Interviewer: The target is the gamma-glutamylcyclotransferase AIG2-like domain-containing protein from Deferribacter.

Target sequence: MYEYFFFYGTLRFGCPVSSIILKTAKYITTITLHGNLYLTEDKYPVFVPGSSGTVVGDIFEVPSNLITQLDDYEDINSQYSPYKRVKMIKNNITFWVYAANENFIKQLNKSKKIPSGDWIKFIKKHRHKLVEK

Starting binder: MEFNEEVRKVLRELADINVAPVKKFMRWYLKQLRKMHKSGELSEEEFQKELEELKKDHEYIAEYYEKKGINVKGFRKFFEELMKQ

This is the structural model for those sequences.
Amino acid sequence: MYEYFFFYGTLRFGCPVSSIILKTAKYITTITLHGNLYLTEDKYPVFVPGSSGTVVGDIFEVPSNLITQLDDYEDINSQYSPYKRVKMIKNNITFWVYAANENFIKQLNKSKKIPSGDWIKFIKKHRHKLVEK
Amino acid sequence: MEFNEEVRKVLRELADINVAPVKKFMRWYLKQLRKMHKSGELSEEEFQKELEELKKDHEYIAEYYEKKGINVKGFRKFFEELMKQ
């Protein structure tokens, strides 16, 4: 059995972690969703759905037996996680997304918005920022 | 192909991006190892070998960061706390 997922961060096609966690999954296509990406204090992205803005991500077809490992990776059962797993629909495809939970939205820092809405572009532009000091 | 070798490669690629994805992946990987140990999918000997390899990977990355002038006290504390779980 399979489920569709939209990944917009460290699990995107071609990212290092994806080669391990999504090894048995299938990349389908890259799409956009309305909303914005925000950078957390821990330097990873969180998607906030909305009526405007653009977020780039990949649709994967994921074996259902991976869902628990994905929830573990996103740490959704922790009170400190910014994520909840929700269903969304676009282009007649229903898919899961790890989107911002209520706690993250209540504390939303708009200055942490990733302007392009594209994690791959952001990482390419900023990958060496932590090593400067 | 050994799973541990793939994990080492991923950790080193992540280290060139940011310490945050390194921490996130280490937490996940150790959680999977602990689940497999409790279920009996990993023997005690296999589990201890994986822990030792993870310790080596952490030390390598910490030394890599130190050579680049990055303060690693937080990264070392993170790993100490992770291993206590």
């Amino acid at each position: 059995m399979y489920e569709y997922f939209f990944f917009y961060g460290t699990l995107r096609f071609g990212c290092p972690v994806s080669s391990i966690i999504l090894k048995t999954a299938k990349y389908i296509t890259t799409i956009t969703l309305h909303g914005n990406l925000y950078l957390t204090e821990d330097k990873y992205p969180v998607f906030v759905p909305g009526s405007s803005g653009t977020v780039v991500g990949d649709i994967f077809e994921v074996p259902s037996n991976l869902i628990t490992q994905l929830d573990d990776y996103e740490d959704i059962n922790s009170q400190y996680s910014p994520y909840k797993r929700v269903k969304m629909i676009k282009n007649n495809i229903t898919f899961w997304v790890y989107a911002a939970n209520e706690n993250f939205i209540k504390q939303l820092n708009k200055s942490k918005k990733i302007p392009s809405g594209d994690w791959i572009k952001f990482i390419k532009k900023h990958r060496h920022k932590l090593v400067e000091k | 192909m050994e799973f541990n070798e793939e994990v080492r490669k991923v950790l080193r690629e992540l280290a060139d991006i940011n310490v945050a994805p390194v921490k996130k992946f280490m937490r996940w990987y150790l959680k999977q190892l602990r689940k497999m140990h409790k279920s009996g999918e990993l023997s005690e000997e296999e589990f201890q070998k994986e822990l030792e390899e993870l310790k080596k990977d952490h030390e390598y990355i910490a030394e890599y960061y130190e050579k680049k002038g990055i303060n690693v006290k937080g990264f070392r504390k993170f790993f100490e706390e992770l291993m206590k779980q």

Designer: All structures and binding outcomes here are computer predictions, not measurements.

Interviewer: The first candidate changes the binder's phenylalanine 3 to methionine, lysine 24 to asparagine and lysine 68 to asparagine. What happens?

Designer: Predicted binding is essentially unchanged, so the starting binder remains the template, the design we build on. Position 24, in helix 2, trades packing on the target's Tyr73 and a salt bridge with Glu74 for packing on Tyr44 and a hydrogen bond to Tyr73's backbone, perhaps an even exchange. Positions 3 and 68 make no steady contact.

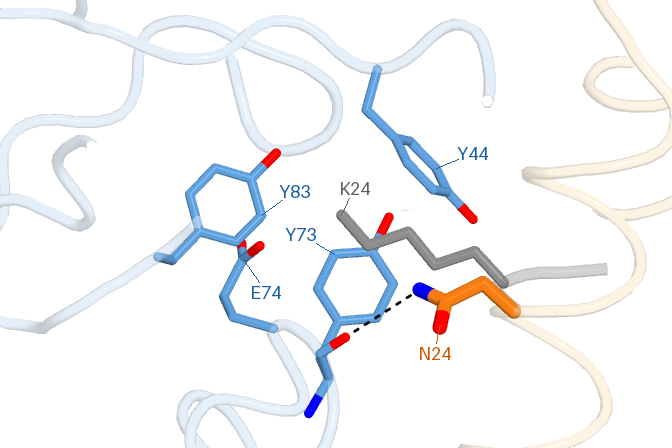
Binder lysine 24 (gray) to asparagine (orange), with target Tyr44, Tyr73, Glu74 and Tyr83 in blue. In every panel, a dashed line is a polar contact in that particular model; the description keeps to bonds found in a majority of the models.

Interviewer: What about lysine 31 to leucine?

Designer: It ranks higher and becomes the template. This helix 2 residue loses its salt bridge with the target's Asp72 but still packs against it. Leucine favors helices, which may explain the gain.

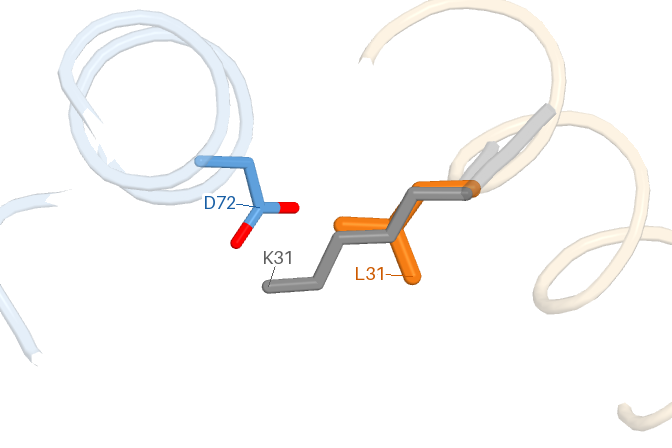
Lysine 31 to leucine, beside target Asp72.

Interviewer: And leucine 31 to tyrosine?

Designer: Predicted binding is greatly reduced, so leucine stays. Both rest against the target's Asp72, so the contacts don't explain it. The aromatic ring may be too bulky here.

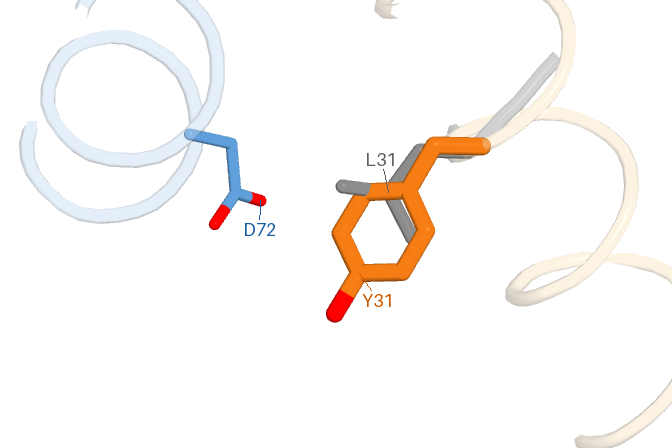
Leucine 31 to tyrosine, beside target Asp72.

Interviewer: How does glutamine 32 to methionine fare?

Designer: It comes out far behind in the prediction and is dropped. Glutamine's amide hydrogen-bonds from helix 2 to the target's Asp72. Methionine cannot donate that bond and finds no lasting contact, which probably accounts for the loss.

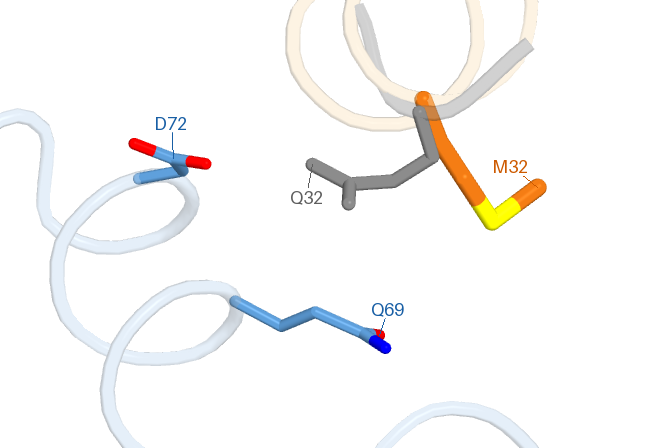
Glutamine 32 to methionine, near target Gln69 and Asp72.

Interviewer: Next come glutamate 2 to proline, phenylalanine 3 to serine and glutamate 13 to lysine.

Designer: Together they are predicted to improve binding, and all enter the template. In the opening loop, Pro2 reaches the target's Ile20, where glutamate had no steady contact. Position 3 remains unengaged, and position 13, in helix 1, still lies against target Pro16. The binder's Ala20 also gains packing and a backbone hydrogen bond with target Tyr44, while some packing on target Asp42 and Lys43 is lost. No single substitution can take the credit.

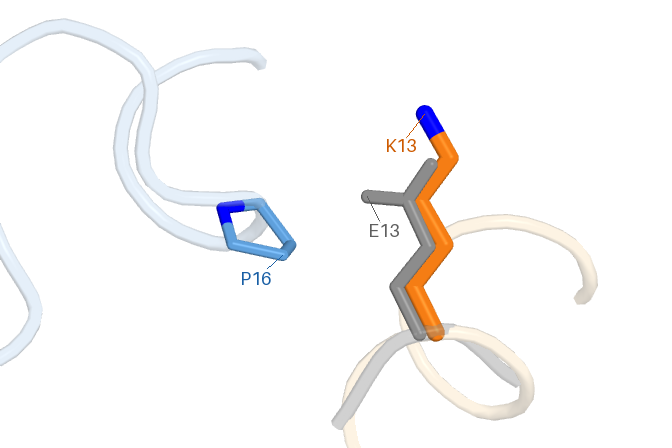
Glutamate 13 to lysine, beside target Pro16.

Interviewer: What of arginine 12 to phenylalanine, proline 21 to asparagine, leucine 30 to alanine and lysine 38 to alanine?

Designer: This candidate comes out ahead in the prediction and is the new template. Only position 21 meets the target: proline grazes Tyr44, while asparagine brushes Thr10, Lys43 and Tyr44. The binder's Asn18 loses a hydrogen bond to the backbone of target Lys129. These contacts leave the gain unexplained.

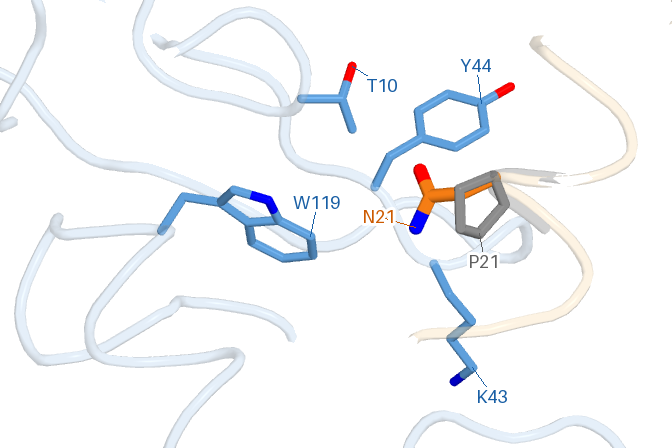
Proline 21 to asparagine, near target Thr10, Lys43 and Tyr44.

Interviewer: Now lysine 13 to tyrosine, asparagine 18 to leucine and tyrosine 65 to histidine?

Designer: They rank far lower, and the template stands. The binder's Asn18, in the loop after helix 1, hydrogen-bonds to the backbone of target Lys43 and packs on Leu130, whereas leucine touches Ile123 instead. Position 13 keeps target Pro16, and position 65, in helix 3, loses a faint contact with target Val131. The loop change may contribute, but it isn't isolated.

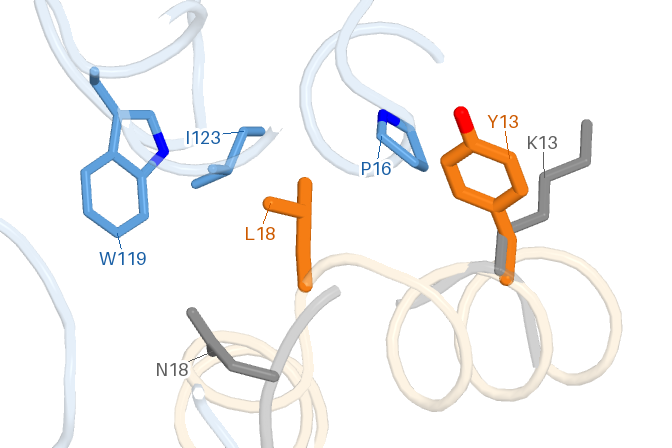
Asparagine 18 to leucine and lysine 13 to tyrosine, near target Pro16, Trp119 and Ile123, with the old binder overlaid on the new pose.

Interviewer: And asparagine 18 to isoleucine alone?

Designer: That is expected to reduce affinity, so it isn't kept. Isoleucine packs against the target's Lys43, Trp119 and Leu130 but cannot make asparagine's hydrogen bond. A branched, hydrophobic side chain seems a poorer match for this loop.

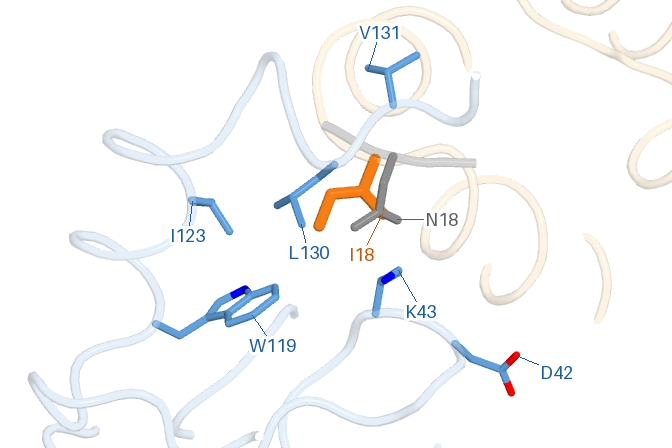
Asparagine 18 to isoleucine, among target Lys43, Trp119 and Leu130.

Interviewer: What follows from lysine 24 to methionine, phenylalanine 25 to isoleucine and tryptophan 28 to serine?

Designer: Predicted binding is sharply reduced, and the candidate is discarded. It cannot be placed reliably on the target, so only the old contacts offer clues. In the template, Lys24 pairs with target Glu74, Phe25 covers target Val17 and Ile20, and Trp28 spans target Ile20, Ile21, Gln69, Asp72 and Tyr73. Removing the charge and both aromatic side chains probably strips helix 2 of its main anchors.

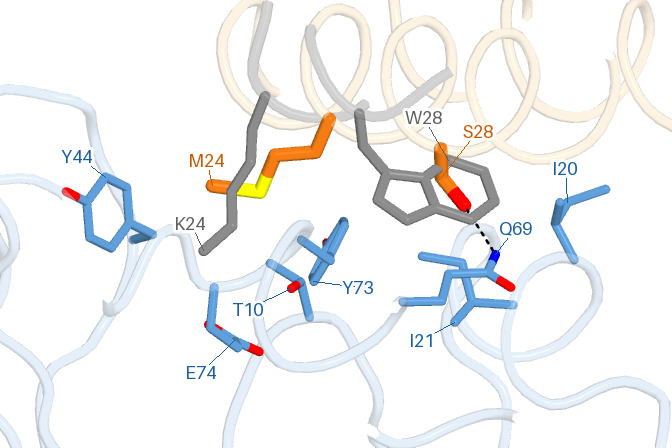
Lysine 24 to methionine and tryptophan 28 to serine, with target Ile20, Ile21, Tyr73 and Glu74.

Interviewer: How about asparagine 18 to serine?

Designer: It ranks about level, and asparagine stays. Serine keeps the contact with target Leu130 but loses the hydrogen bond to Lys43. A new backbone hydrogen bond between binder Ile17 and target Val131 may compensate. Being small and polar seems to matter more here than any particular bond.

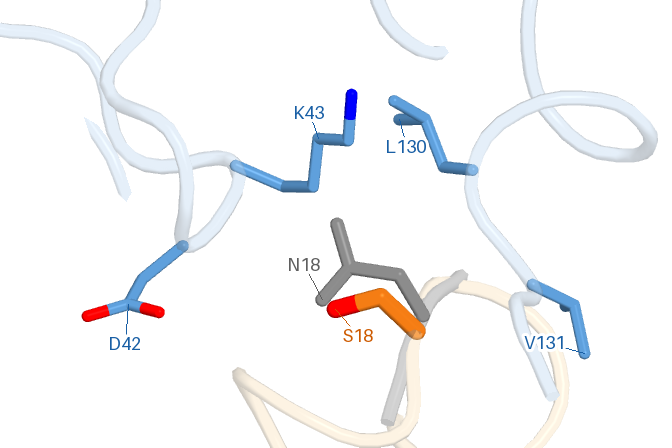
Asparagine 18 to serine, near target Lys43, Leu130 and Val131.

Interviewer: Take asparagine 21 to alanine, lysine 23 to glutamine and phenylalanine 25 to valine.

Designer: Predicted binding is about the same, so the template holds. The binder's Lys23 gives up its salt bridge with target Glu132, Val25 keeps target Val17 but not Ile20, and Ala21 only skims target Thr10. The contacts don't show why these losses are tolerated, though valine does keep position 25 hydrophobic.

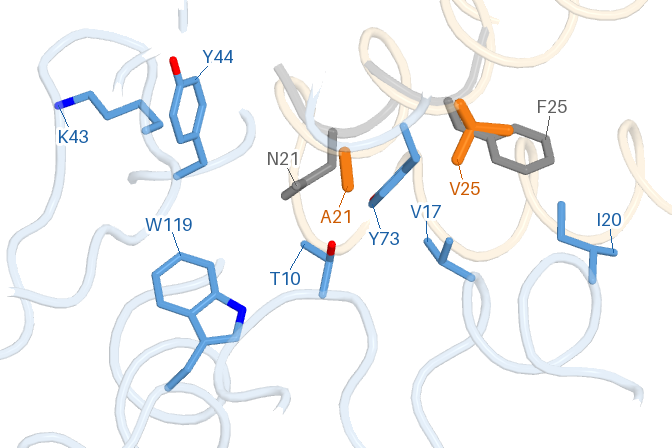
Phenylalanine 25 to valine and asparagine 21 to alanine, with target Thr10, Val17 and Ile20.

Interviewer: What does changing lysine 13 back to glutamate do?

Designer: It leaves predicted binding unchanged, and lysine is retained. Either side chain leans on the target's Pro16, so charge seems unimportant here. The earlier joint gain therefore probably owes more to position 2, position 3 or both.

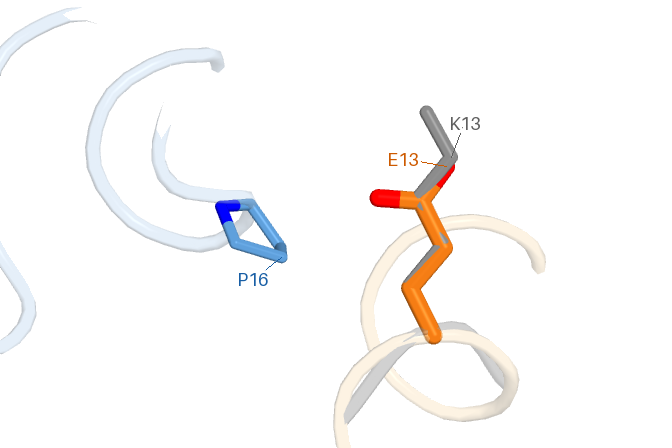
Lysine 13 to glutamate, beside target Pro16.

Interviewer: And glutamate 6 to leucine?

Designer: The prediction is roughly a tie, so glutamate remains. This helix 1 position swaps a salt bridge with the target's Lys23 for hydrophobic contact with Ile20, apparently of similar worth.

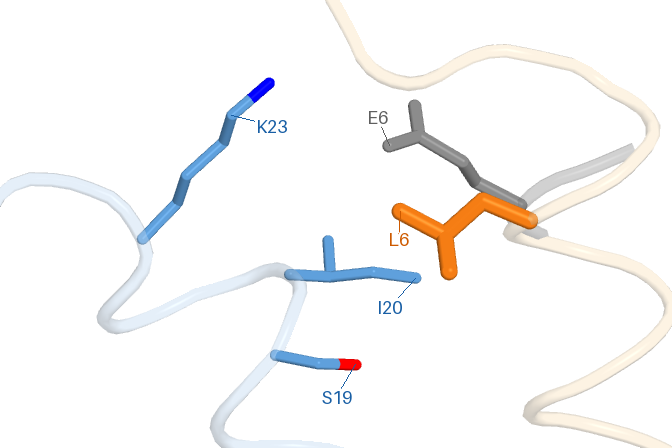
Glutamate 6 to leucine, near target Ser19, Ile20 and Lys23.

Interviewer: What about asparagine 21 to serine?

Designer: It ranks alongside the template and isn't adopted. Asparagine's glancing contacts with target Thr10, Lys43 and Tyr44 disappear, suggesting they contribute little.

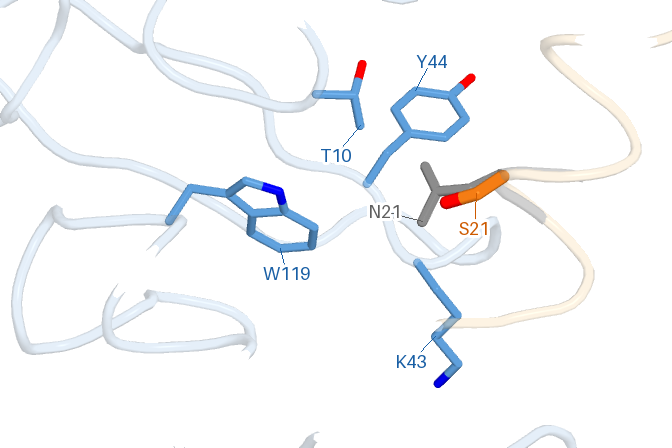
Asparagine 21 to serine, near target Thr10, Lys43 and Tyr44.

Interviewer: Consider lysine 13 to arginine, leucine 14 to phenylalanine, alanine 20 to leucine and lysine 24 to leucine.

Designer: The set is predicted to impair binding severely and is dropped. No dependable bound structure emerges. In the template, Leu14 sits against target Pro16 and Val17, and Ala20 against target Asp42 and Tyr44. Larger side chains may crowd those sites, and Leu24 cannot form a salt bridge with target Glu74, but these effects can't be separated.

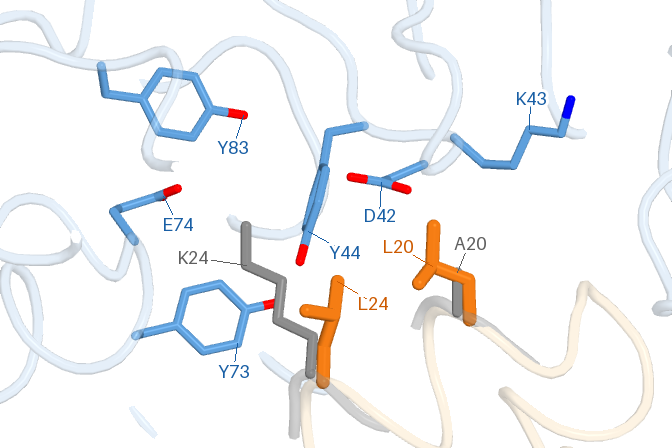
Alanine 20 to leucine and lysine 24 to leucine, with target Asp42, Tyr44, Tyr73 and Glu74.

Interviewer: How do tryptophan 28 to histidine, leucine 31 to lysine and lysine 35 to asparagine fare?

Designer: They come out far behind in the prediction, and none is kept. His28 gains a hydrogen bond to target Asp72 but loses tryptophan's packing on Ile20 and Ile21 and its bond to Gln69's backbone. Lys31 regains its salt bridge with Asp72, while binder positions 32 and 35 lose their links to it. Lysine already ranks below leucine at 31, and the lost hydrophobic packing probably adds to the cost.

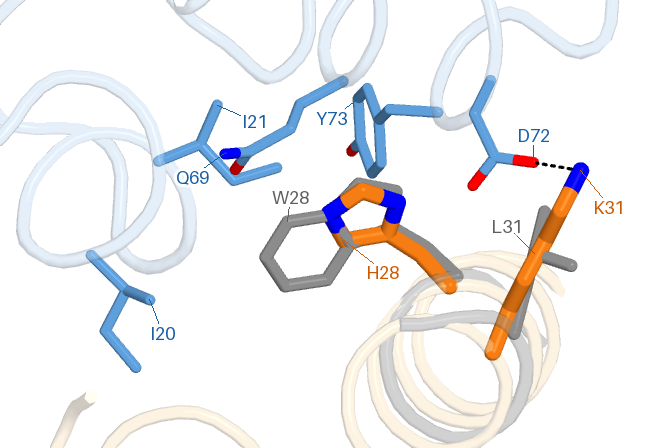
Tryptophan 28 to histidine and leucine 31 to lysine, with target Ile20, Ile21, Gln69 and Asp72.

Interviewer: And leucine 14 to arginine, lysine 23 to arginine and phenylalanine 25 to glutamate?

Designer: These are expected to reduce affinity greatly, so the template stays. The binder shifts: position 14 leaves target Pro16 and Val17, position 25 loses target Ile20, and position 23 moves from target Glu132 to Asp42 and Lys43. Putting charges against a hydrophobic patch is a plausible cause.

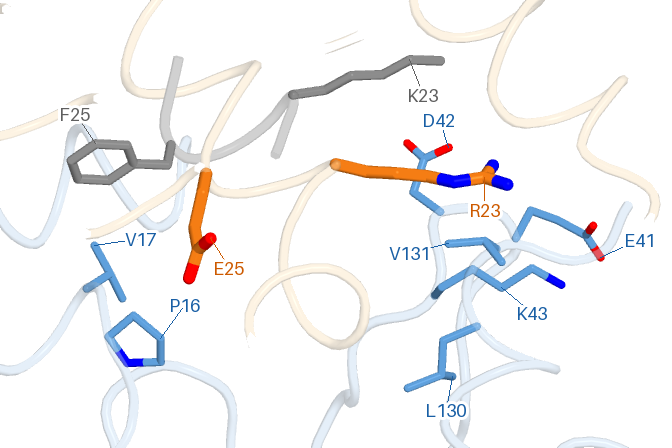
Lysine 23 to arginine and phenylalanine 25 to glutamate, with target Pro16, Val17, Asp42 and Lys43.

Interviewer: What about proline 2 to lysine, asparagine 18 to tryptophan and alanine 20 to valine?

Designer: That candidate ranks much lower and is set aside. Position 2 still touches target Ile20. Trp18 lies against target Trp119 and Leu130 without asparagine's hydrogen bond, and Val20 exchanges target Asp42 for Lys43 while keeping Tyr44. Extra bulk around the loop may be responsible, though no substitution is isolated.

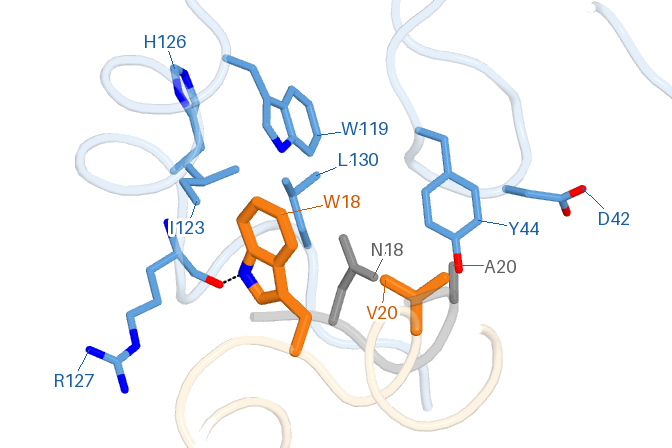
Asparagine 18 to tryptophan and alanine 20 to valine, with target Asp42, Tyr44, Trp119 and Leu130.

Interviewer: Which design is best overall?

Designer: The current template, which ranks far above the start in predicted binding. It carries Pro2, Ser3, Phe12, Lys13, Asn21, Ala30, Leu31 and Ala38, and its interface is modelled with confidence.

Final binder: MPSNEEVRKVLFKLADINVANVKKFMRWYALQLRKMHASGELSEEEFQKELEELKKDHEYIAEYYEKKGINVKGFRKFFEELMKQ

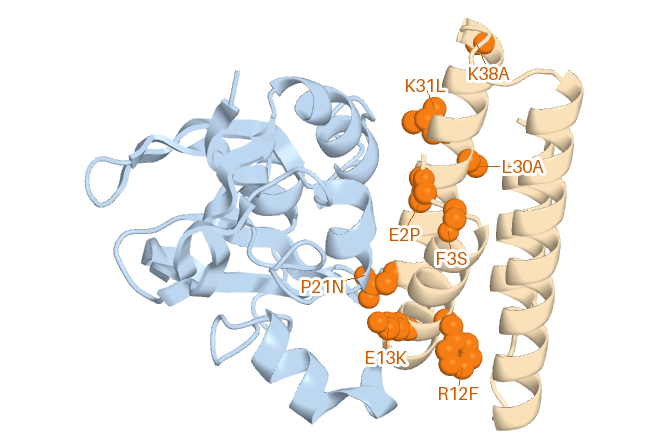
The final complex, with the target pale blue, the binder pale orange and side chains that differ from the start as orange spheres.

Interviewer: So what does this target want from a binder?

Designer: The predictions favor hydrophobic cover for the target's Pro16, Val17, Ile20 and Ile21, supplied by the binder's Val10, Leu14, Phe25 and Trp28, with Pro2 joining in. Valine at 25 is tolerated in one combination. Beside target Asp72, they favor a hydrogen-bonding glutamine at 32 and leucine at 31. Near target Asp42, Lys43 and Tyr44, they favor a small polar residue at 18 and probably a small one at 20. The binder's Lys24 and Lys35 supply salt bridges, though neither is shown to be essential, and positions 6, 13 and 21 accept some variety.

The clearest things to avoid are tyrosine at 31, methionine at 32 and isoleucine at 18. Less directly, the combined substitutions argue against shrinking Trp28, placing charges at 14 and 25, or adding bulk at 18 and 20.